Biochemist: The target is a bacterial HicA family toxin from a type II toxin-antitoxin system, and the binder is an antibody Fv.

Target: MGKVERHELWMRLANRPNSVRLEELDQLLRLFGWELHNVRGSHHHYRRGAARLSIPLHRPTLKAVYVRRALAVMQEQIDDA

Starting design: VH: QVQLQESGPGLVAPSQSLSITCTVSGFSLSRYTVNWVRQPPGKGLEWLGMIDFRGSTEYNSALKSRLSISKDNSKSQVFLKMNSLHTDDTARYYCARNKGLYMLYWGQGTTLTVSS VL: DIVLTQSPASLSASVGETVTITCRASGNIDGFLAWYQQKQGKSPQLLVYYADSLADGVPSRFSGSGSGTQYSLKINSLQPDDFGSYYCQHYDEPPLTFGGGTKLEIK

In silico complex, binder last:
């Protein structure tokens, strides 16, 4: 869908990775074509074709390391296009 | 065309510090994670740490007090520093770039010998 | 930290045989496991990612499987080029770790 919209959201989250809620990351993941496959404990498992991500839920915000991992993977989708 | 190449001092005395450089081409360090991995002679692979697209680092838990990973995006270089060297740090040192979350592209490695 | 235990540590087999190498994780890694092949004197090469996806150019006689804490690499109809060392490696969460390796030798 809108490349500008998903890039802008990507940039917003990349600027504050320690302040990201799961809902925000989920929205961005969906814009990049990821789907929530299942949840095991706190781990939210996303898939896009053969690619996979696991996002452990933490409240009130996610741990920054997992946000940065997801952002890095989504950034590569631009290079893979 | 993605390439990584390690360079280092070859031989270092115990208690000194190691500095190894990974020079990359065919991709931007501002977009990809690079890992450091070592392999002692005749032994297995050991992950040392990584530096992500933003410059944030993660380290091997047992070694993190002695390790520092940094990079210079404009020079296409990633740096591994290790302090307080011991003979057990003798190994071949590799840098490797991620595809997504897994290491796909590897350098040739460079050998470090720690000997009196 | 997740510890990966590979078995066997070494294995002798003949060309044409089928072999299986196992990798057990000390905690659930949810399929975030890679297999690497390393031939003598060379850098490691990716064979499998996400536990069961073959890397580009890897022959279909290689296959990965498993979930949770139990993972396997199977090599059907061994070829001379398959002898070397094999490592599993998890990337579920940092820190990343490798298994201890399996040396596959010609019988």

Where do they meet?

Structural biologist: The heavy chain faces a helix carrying Arg68, Arg69, Glu76 and Asp79, while the light chain also reaches the strands around His45 and Arg52. All structures and changes in binding here are computational predictions, unconfirmed by measurement. Binder residues are marked heavy or light, unmarked ones are the target's, and numbering is sequential along each chain.

Biochemist: Each round starts from the best design so far, the parent sequence. What does heavy Phe53Tyr do in CDR-H2?

Structural biologist: The phenylalanine nestles among Trp10, Arg68, Leu71 and Ala72. Its replacement comes out behind in the prediction. Tyrosine trades Arg68 for Gln75, and heavy Asp52 loses its salt bridge to Arg68, so the hydroxyl may shift a well-seated ring.

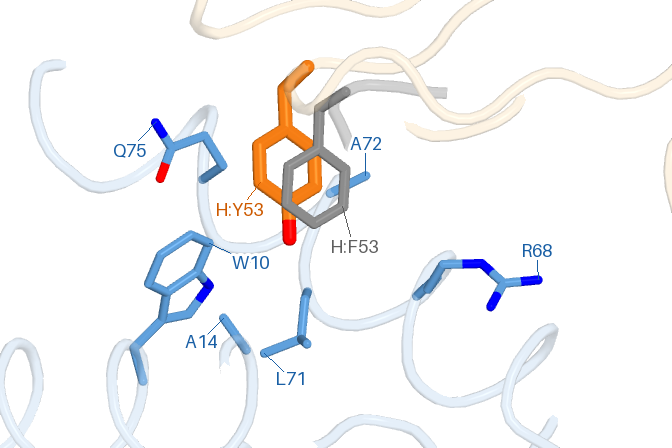
Heavy Phe53Tyr near Trp10, Arg68 and Gln75, with the old side chain gray, the new orange and target residues blue. Each close-up shows one of several predicted models, with close polar atoms joined by dashes; the discussion ignores those that don't recur across predictions.

Biochemist: And light Leu96Asp, in CDR-L3?

Structural biologist: The leucine has no lasting target contact. Aspartate comes out ahead in the prediction and joins the parent sequence. It forms a salt bridge with Arg69, which probably outweighs the hydrogen bonds lost nearby.

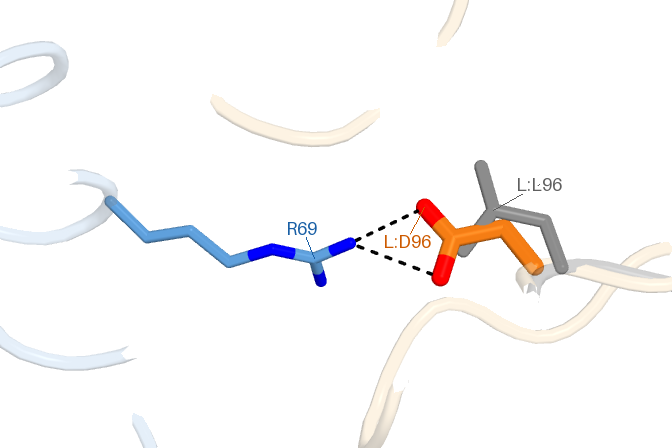
Light Leu96Asp beside Arg69.

Biochemist: What about heavy Tyr32Arg, in CDR-H1?

Structural biologist: The tyrosine rests against Glu76. The prediction puts arginine ahead, so it is carried forward. It keeps that contact and adds a salt bridge to Asp79; positive charge plausibly suits this acidic end of the helix.

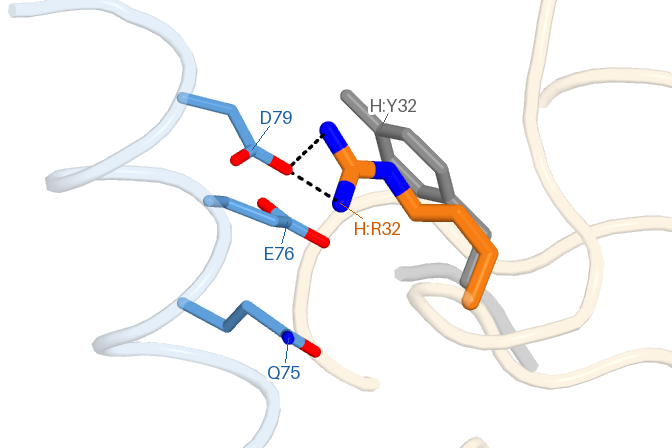
Heavy Tyr32Arg with Gln75, Glu76 and Asp79.

Biochemist: How about heavy Arg31Gly, Ser56Thr and Gly100Ile, one in each heavy loop?

Structural biologist: The arginine contacts Gln75 and Asp79, the serine hydrogen-bonds to Arg68, and the glycine's backbone bonds to Glu76. Together the replacements come out far behind. Isoleucine reaches Val73, but heavy Leu101 loses it, and both a salt bridge to Asp79 and the serine's hydrogen bond disappear. Any of these could contribute.

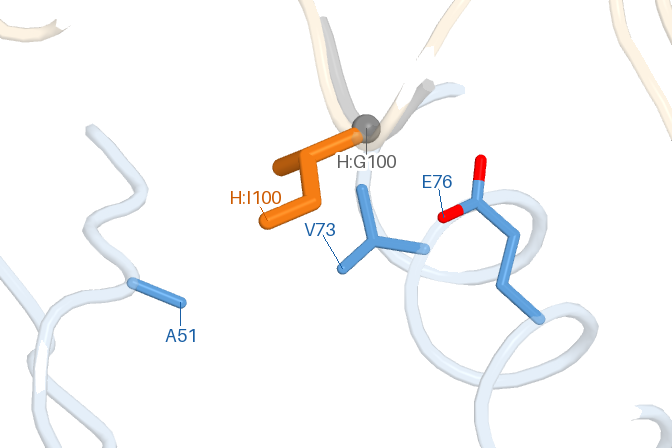
Heavy Gly100Ile among Ala51, Val73 and Glu76.

Biochemist: Suppose heavy Arg32Tyr and light Asp96Leu restore the original residues, alongside light Asp92Leu in CDR-L3?

Structural biologist: The outgoing residues pair with Asp79, Arg69 and Ser54, respectively. This comes out about level, and the parent sequence stays. Both salt bridges go, while light Leu92 meets His43 and bonds to Arg69 through its backbone. Since two helpful replacements are undone, that leucine may be compensating.

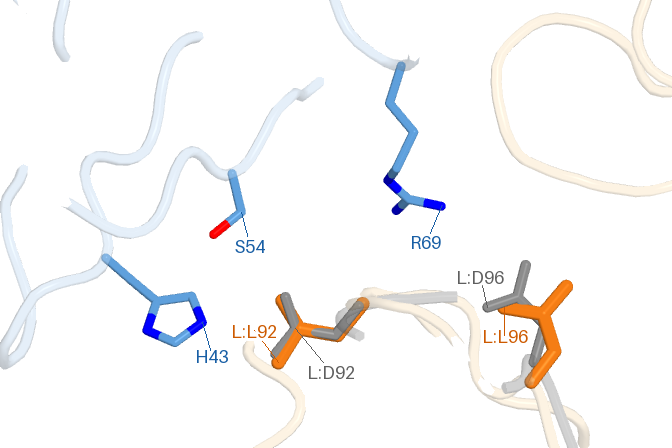
Light Asp92Leu and Asp96Leu with His43, Ser54 and Arg69.

Biochemist: What of light Asn28Tyr and Phe32Met in CDR-L1, with light Asp92Ala?

Structural biologist: The asparagine touches Arg40, the phenylalanine lies along Arg52, Leu53 and Ser54, and the aspartate bonds to Ser54. The trio comes out ahead in the prediction, and all three are kept. Tyrosine spans Arg40 and His45, methionine retains Arg52 and Leu53, and alanine makes little contact. Light Asp30 moves a salt bridge from Arg40 to Arg47. The loop may fit the strands better, though no single replacement can take the credit.

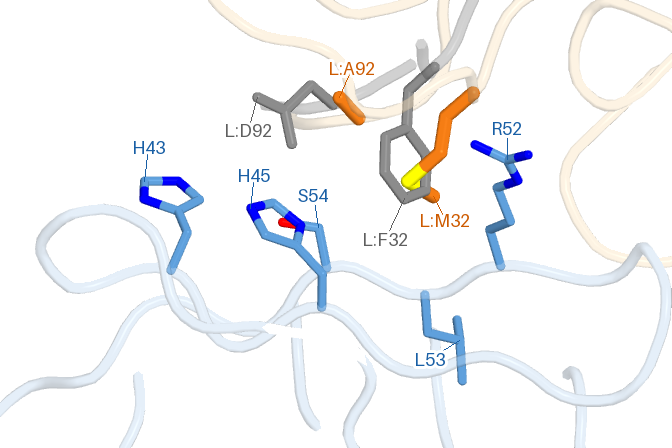
Light Phe32Met and Asp92Ala near Arg52, Leu53 and Ser54.

Biochemist: Then what happens with light Asp30Ser?

Structural biologist: That aspartate bridges to Arg47 and Arg52 and hydrogen-bonds to His45. The prediction is roughly a tie, so aspartate stays. Serine holds only His45, suggesting those salt bridges add little overall.

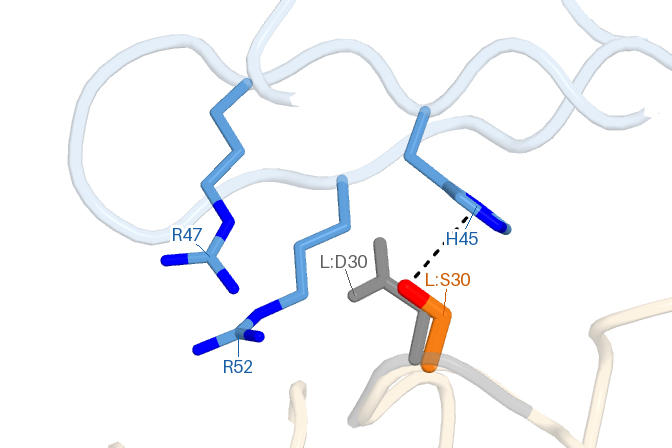
Light Asp30Ser with His45, Arg47 and Arg52.

Biochemist: And next door, light Gly31Asp?

Structural biologist: The glycine only grazes Arg52. Aspartate comes out about even and is not kept. It gains a salt bridge to Arg52 as light Asp30 loses its own, apparently just exchanging partners.

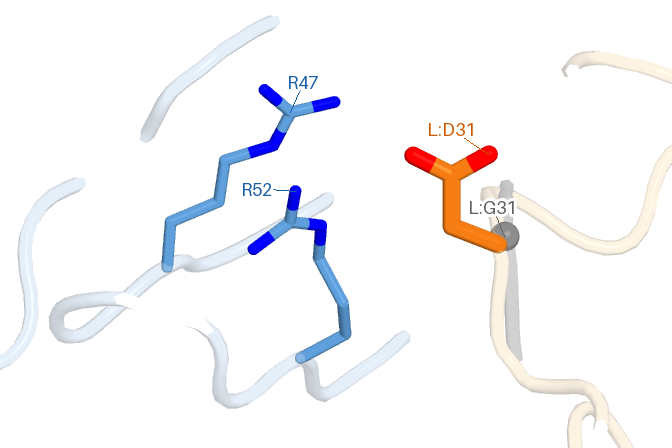
Light Gly31Asp beside Arg47 and Arg52.

Biochemist: How does light Tyr28Trp fare?

Structural biologist: The tyrosine covers Arg40 and His45. Predicted binding hardly moves, and tyrosine remains. Tryptophan touches only Arg40, so the larger ring seems to offer nothing extra.

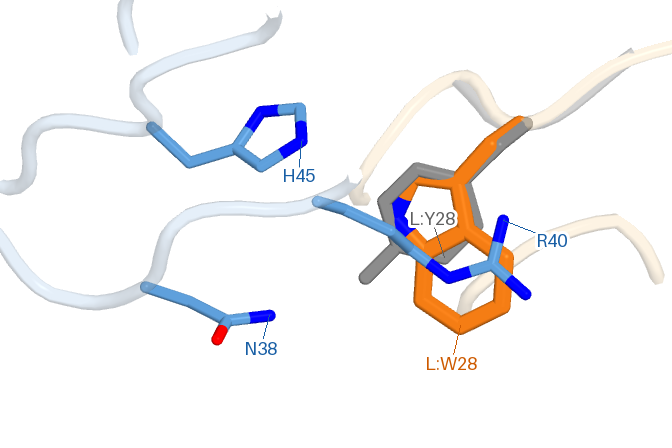
Light Tyr28Trp near Asn38, Arg40 and His45.

Biochemist: Back in CDR-H2, what about heavy Glu58Trp?

Structural biologist: The glutamate leans on Val65 and forms a salt bridge with Arg68. Tryptophan falls behind in the prediction. It touches both residues but cannot pair charges, and heavy Phe53 loses Arg68 too. Bulk is probably a poor substitute for an acid here.

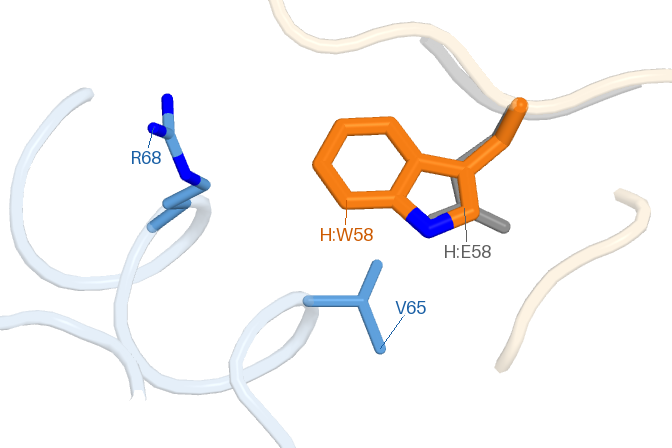
Heavy Glu58Trp with Val65 and Arg68.

Biochemist: And heavy Phe53Glu and Glu58Asp, with light Tyr50Phe in CDR-L2?

Structural biologist: The phenylalanine fills the patch around Trp10, the glutamate meets Val65 and Arg68, and the tyrosine lies over Ala50 to Arg52. This round comes out behind. Heavy Asp58 keeps the salt bridge and light Phe50 the packing, but heavy Glu53 touches only Ala72. Charge on a largely nonpolar patch is a likely cause, though not isolated.

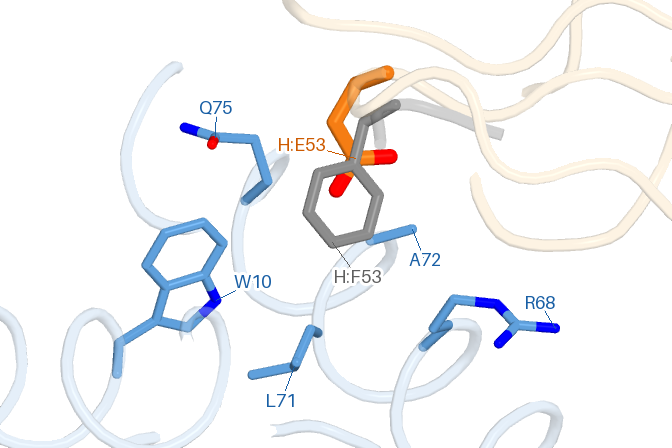
Heavy Phe53Glu among Trp10, Leu71 and Ala72.

Biochemist: What does heavy Arg54Val do?

Structural biologist: This CDR-H2 arginine bonds to the backbone of Ala14 and touches Pro17 and Arg68. Valine finishes about level and is not adopted. It merely brushes Arg68, so the arginine's contacts look dispensable.

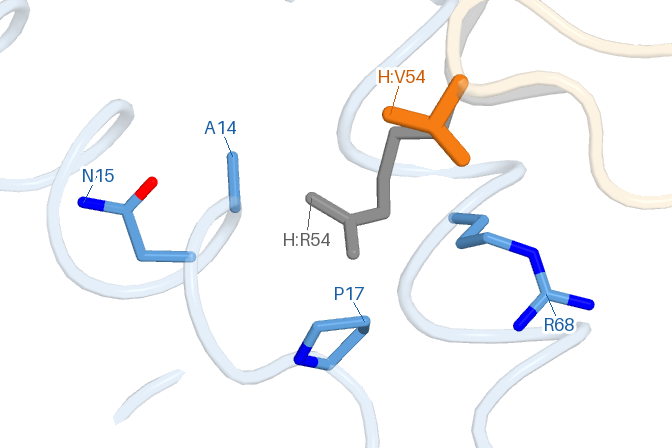
Heavy Arg54Val near Ala14, Pro17 and Arg68.

Biochemist: And light Asp30Tyr?

Structural biologist: The aspartate engages His45, Arg47 and Arg52. Neither version comes out clearly ahead, so the parent sequence stands. Tyrosine gives up the salt bridges but lies against His37, His45 and Arg52, hydrogen-bonding to His37. As with serine, charge appears optional here.

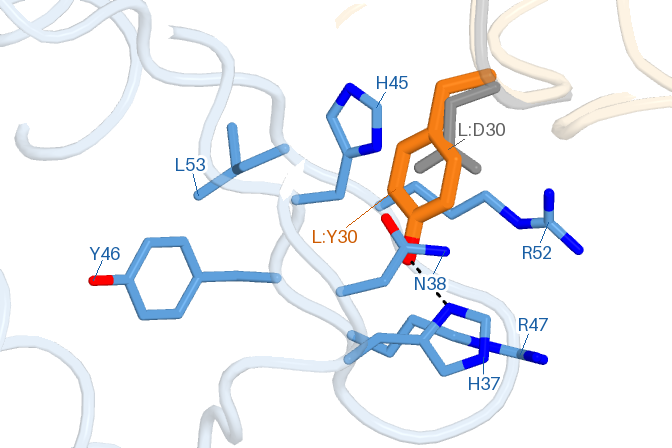
Light Asp30Tyr with His37, His45, Arg47 and Arg52.

Biochemist: How about heavy Arg31Leu, Phe53Leu and, in CDR-H3, Leu101Phe?

Structural biologist: The arginine pairs with Asp79, the phenylalanine occupies the Trp10 patch, and the leucine contacts Arg69 and Val73. The prediction places this set behind. Heavy Phe101 adds Leu53, but heavy Leu31 lacks the salt bridge and heavy Leu53 misses Arg68 and Leu71. The losses may outweigh the gain, though their shares are unknown.

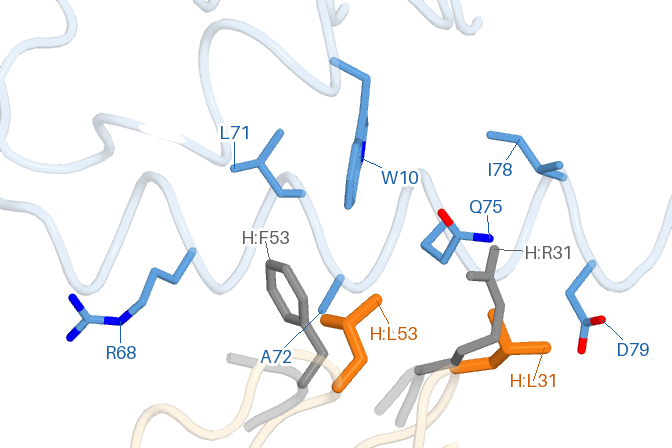
Heavy Phe53Leu and Arg31Leu near Trp10, Leu71, Gln75 and Asp79.

Biochemist: Also in CDR-H3, what of heavy Lys99Tyr?

Structural biologist: The lysine scarcely reaches Glu76 and Asp80. The outcome is essentially unchanged, and lysine stays. Tyrosine settles against Glu76 and hydrogen-bonds to Asp80; the contacts don't explain why that brings no benefit.

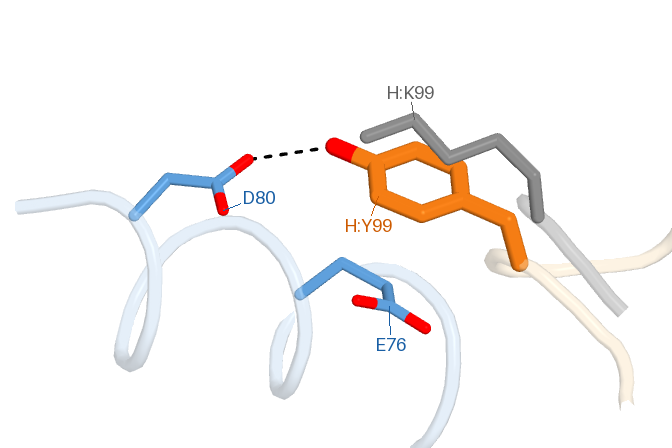
Heavy Lys99Tyr beside Glu76 and Asp80.

Biochemist: And heavy Leu101Val with light Tyr28Glu and Asp96Ile?

Structural biologist: The leucine sits on Arg69 and Val73, the tyrosine on Arg40 and His45, and the aspartate pairs with Arg69. This combination comes out far behind in the prediction. Valine misses Val73, glutamate only skims Arg40, and isoleucine finds no stable partner. Thinning three contact areas at once probably explains the large drop.

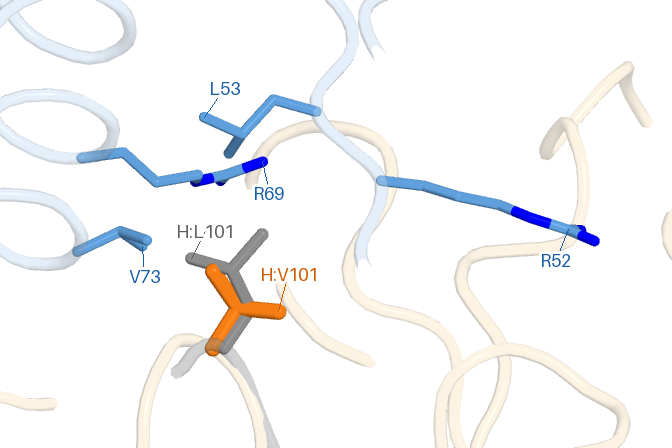
Heavy Leu101Val near Leu53, Arg69 and Val73.

Biochemist: What about heavy Arg32Lys with light Tyr91Asn and Pro94Gln in CDR-L3?

Structural biologist: The arginine contacts Glu76 and Asp79, the tyrosine hardly meets Arg69, and the proline fits against Val65, Tyr66 and Arg69. These replacements come out behind. Lysine bridges to Glu76 instead of Asp79, while asparagine and glutamine make backbone hydrogen bonds to Arg69 and Tyr66, respectively. Those may not repay the lost Asp79 bridge and reduced packing.

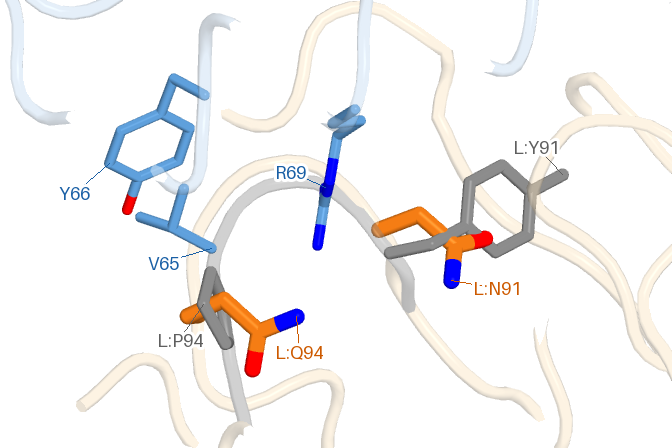
Light Pro94Gln and Tyr91Asn with Val65, Tyr66 and Arg69.

Biochemist: Which design is best overall?

Structural biologist: The one carrying heavy Tyr32Arg and light Asn28Tyr, Phe32Met, Asp92Ala and Leu96Asp. It comes out far ahead of the start in the prediction, with a confidently modelled interface.

Final design: VH: QVQLQESGPGLVAPSQSLSITCTVSGFSLSRRTVNWVRQPPGKGLEWLGMIDFRGSTEYNSALKSRLSISKDNSKSQVFLKMNSLHTDDTARYYCARNKGLYMLYWGQGTTLTVSS VL: DIVLTQSPASLSASVGETVTITCRASGYIDGMLAWYQQKQGKSPQLLVYYADSLADGVPSRFSGSGSGTQYSLKINSLQPDDFGSYYCQHYAEPPDTFGGGTKLEIK

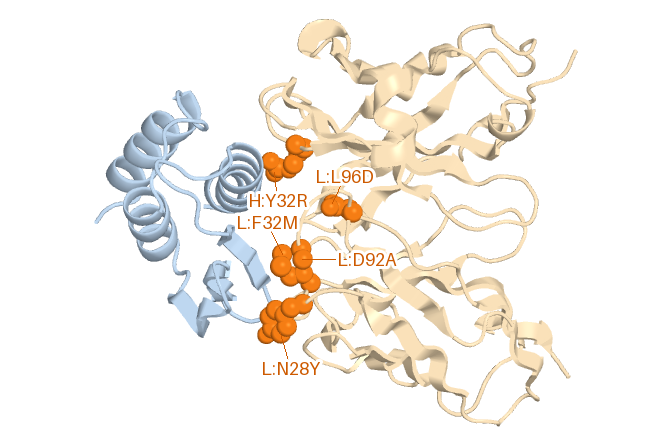
The final complex, with the target pale blue, the binder pale orange and side chains that differ from the start as orange spheres.

Biochemist: So what does this target want from a binder?

Structural biologist: The predictions favor complementary charges along its helix: an acid at light 96 for Arg69 and arginine at heavy 32 for Asp79, each helpful as a single replacement. They also favor keeping an acid at heavy 58 for Arg68, and phenylalanine at heavy 53 on the Trp10 patch.

Support for heavy Arg31, Gly100 and Leu101, and for light Tyr28, Met32 and Pro94, is less direct because they change only in groups. Heavy 54 and 99 and light 30 and 31 tolerate the alternatives tried, so an extra contact need not improve predicted binding.

The predictions argue against adding polarity at heavy 53, trading the acid at heavy 58 for bulk, and stripping salt bridges and packing from the helix together.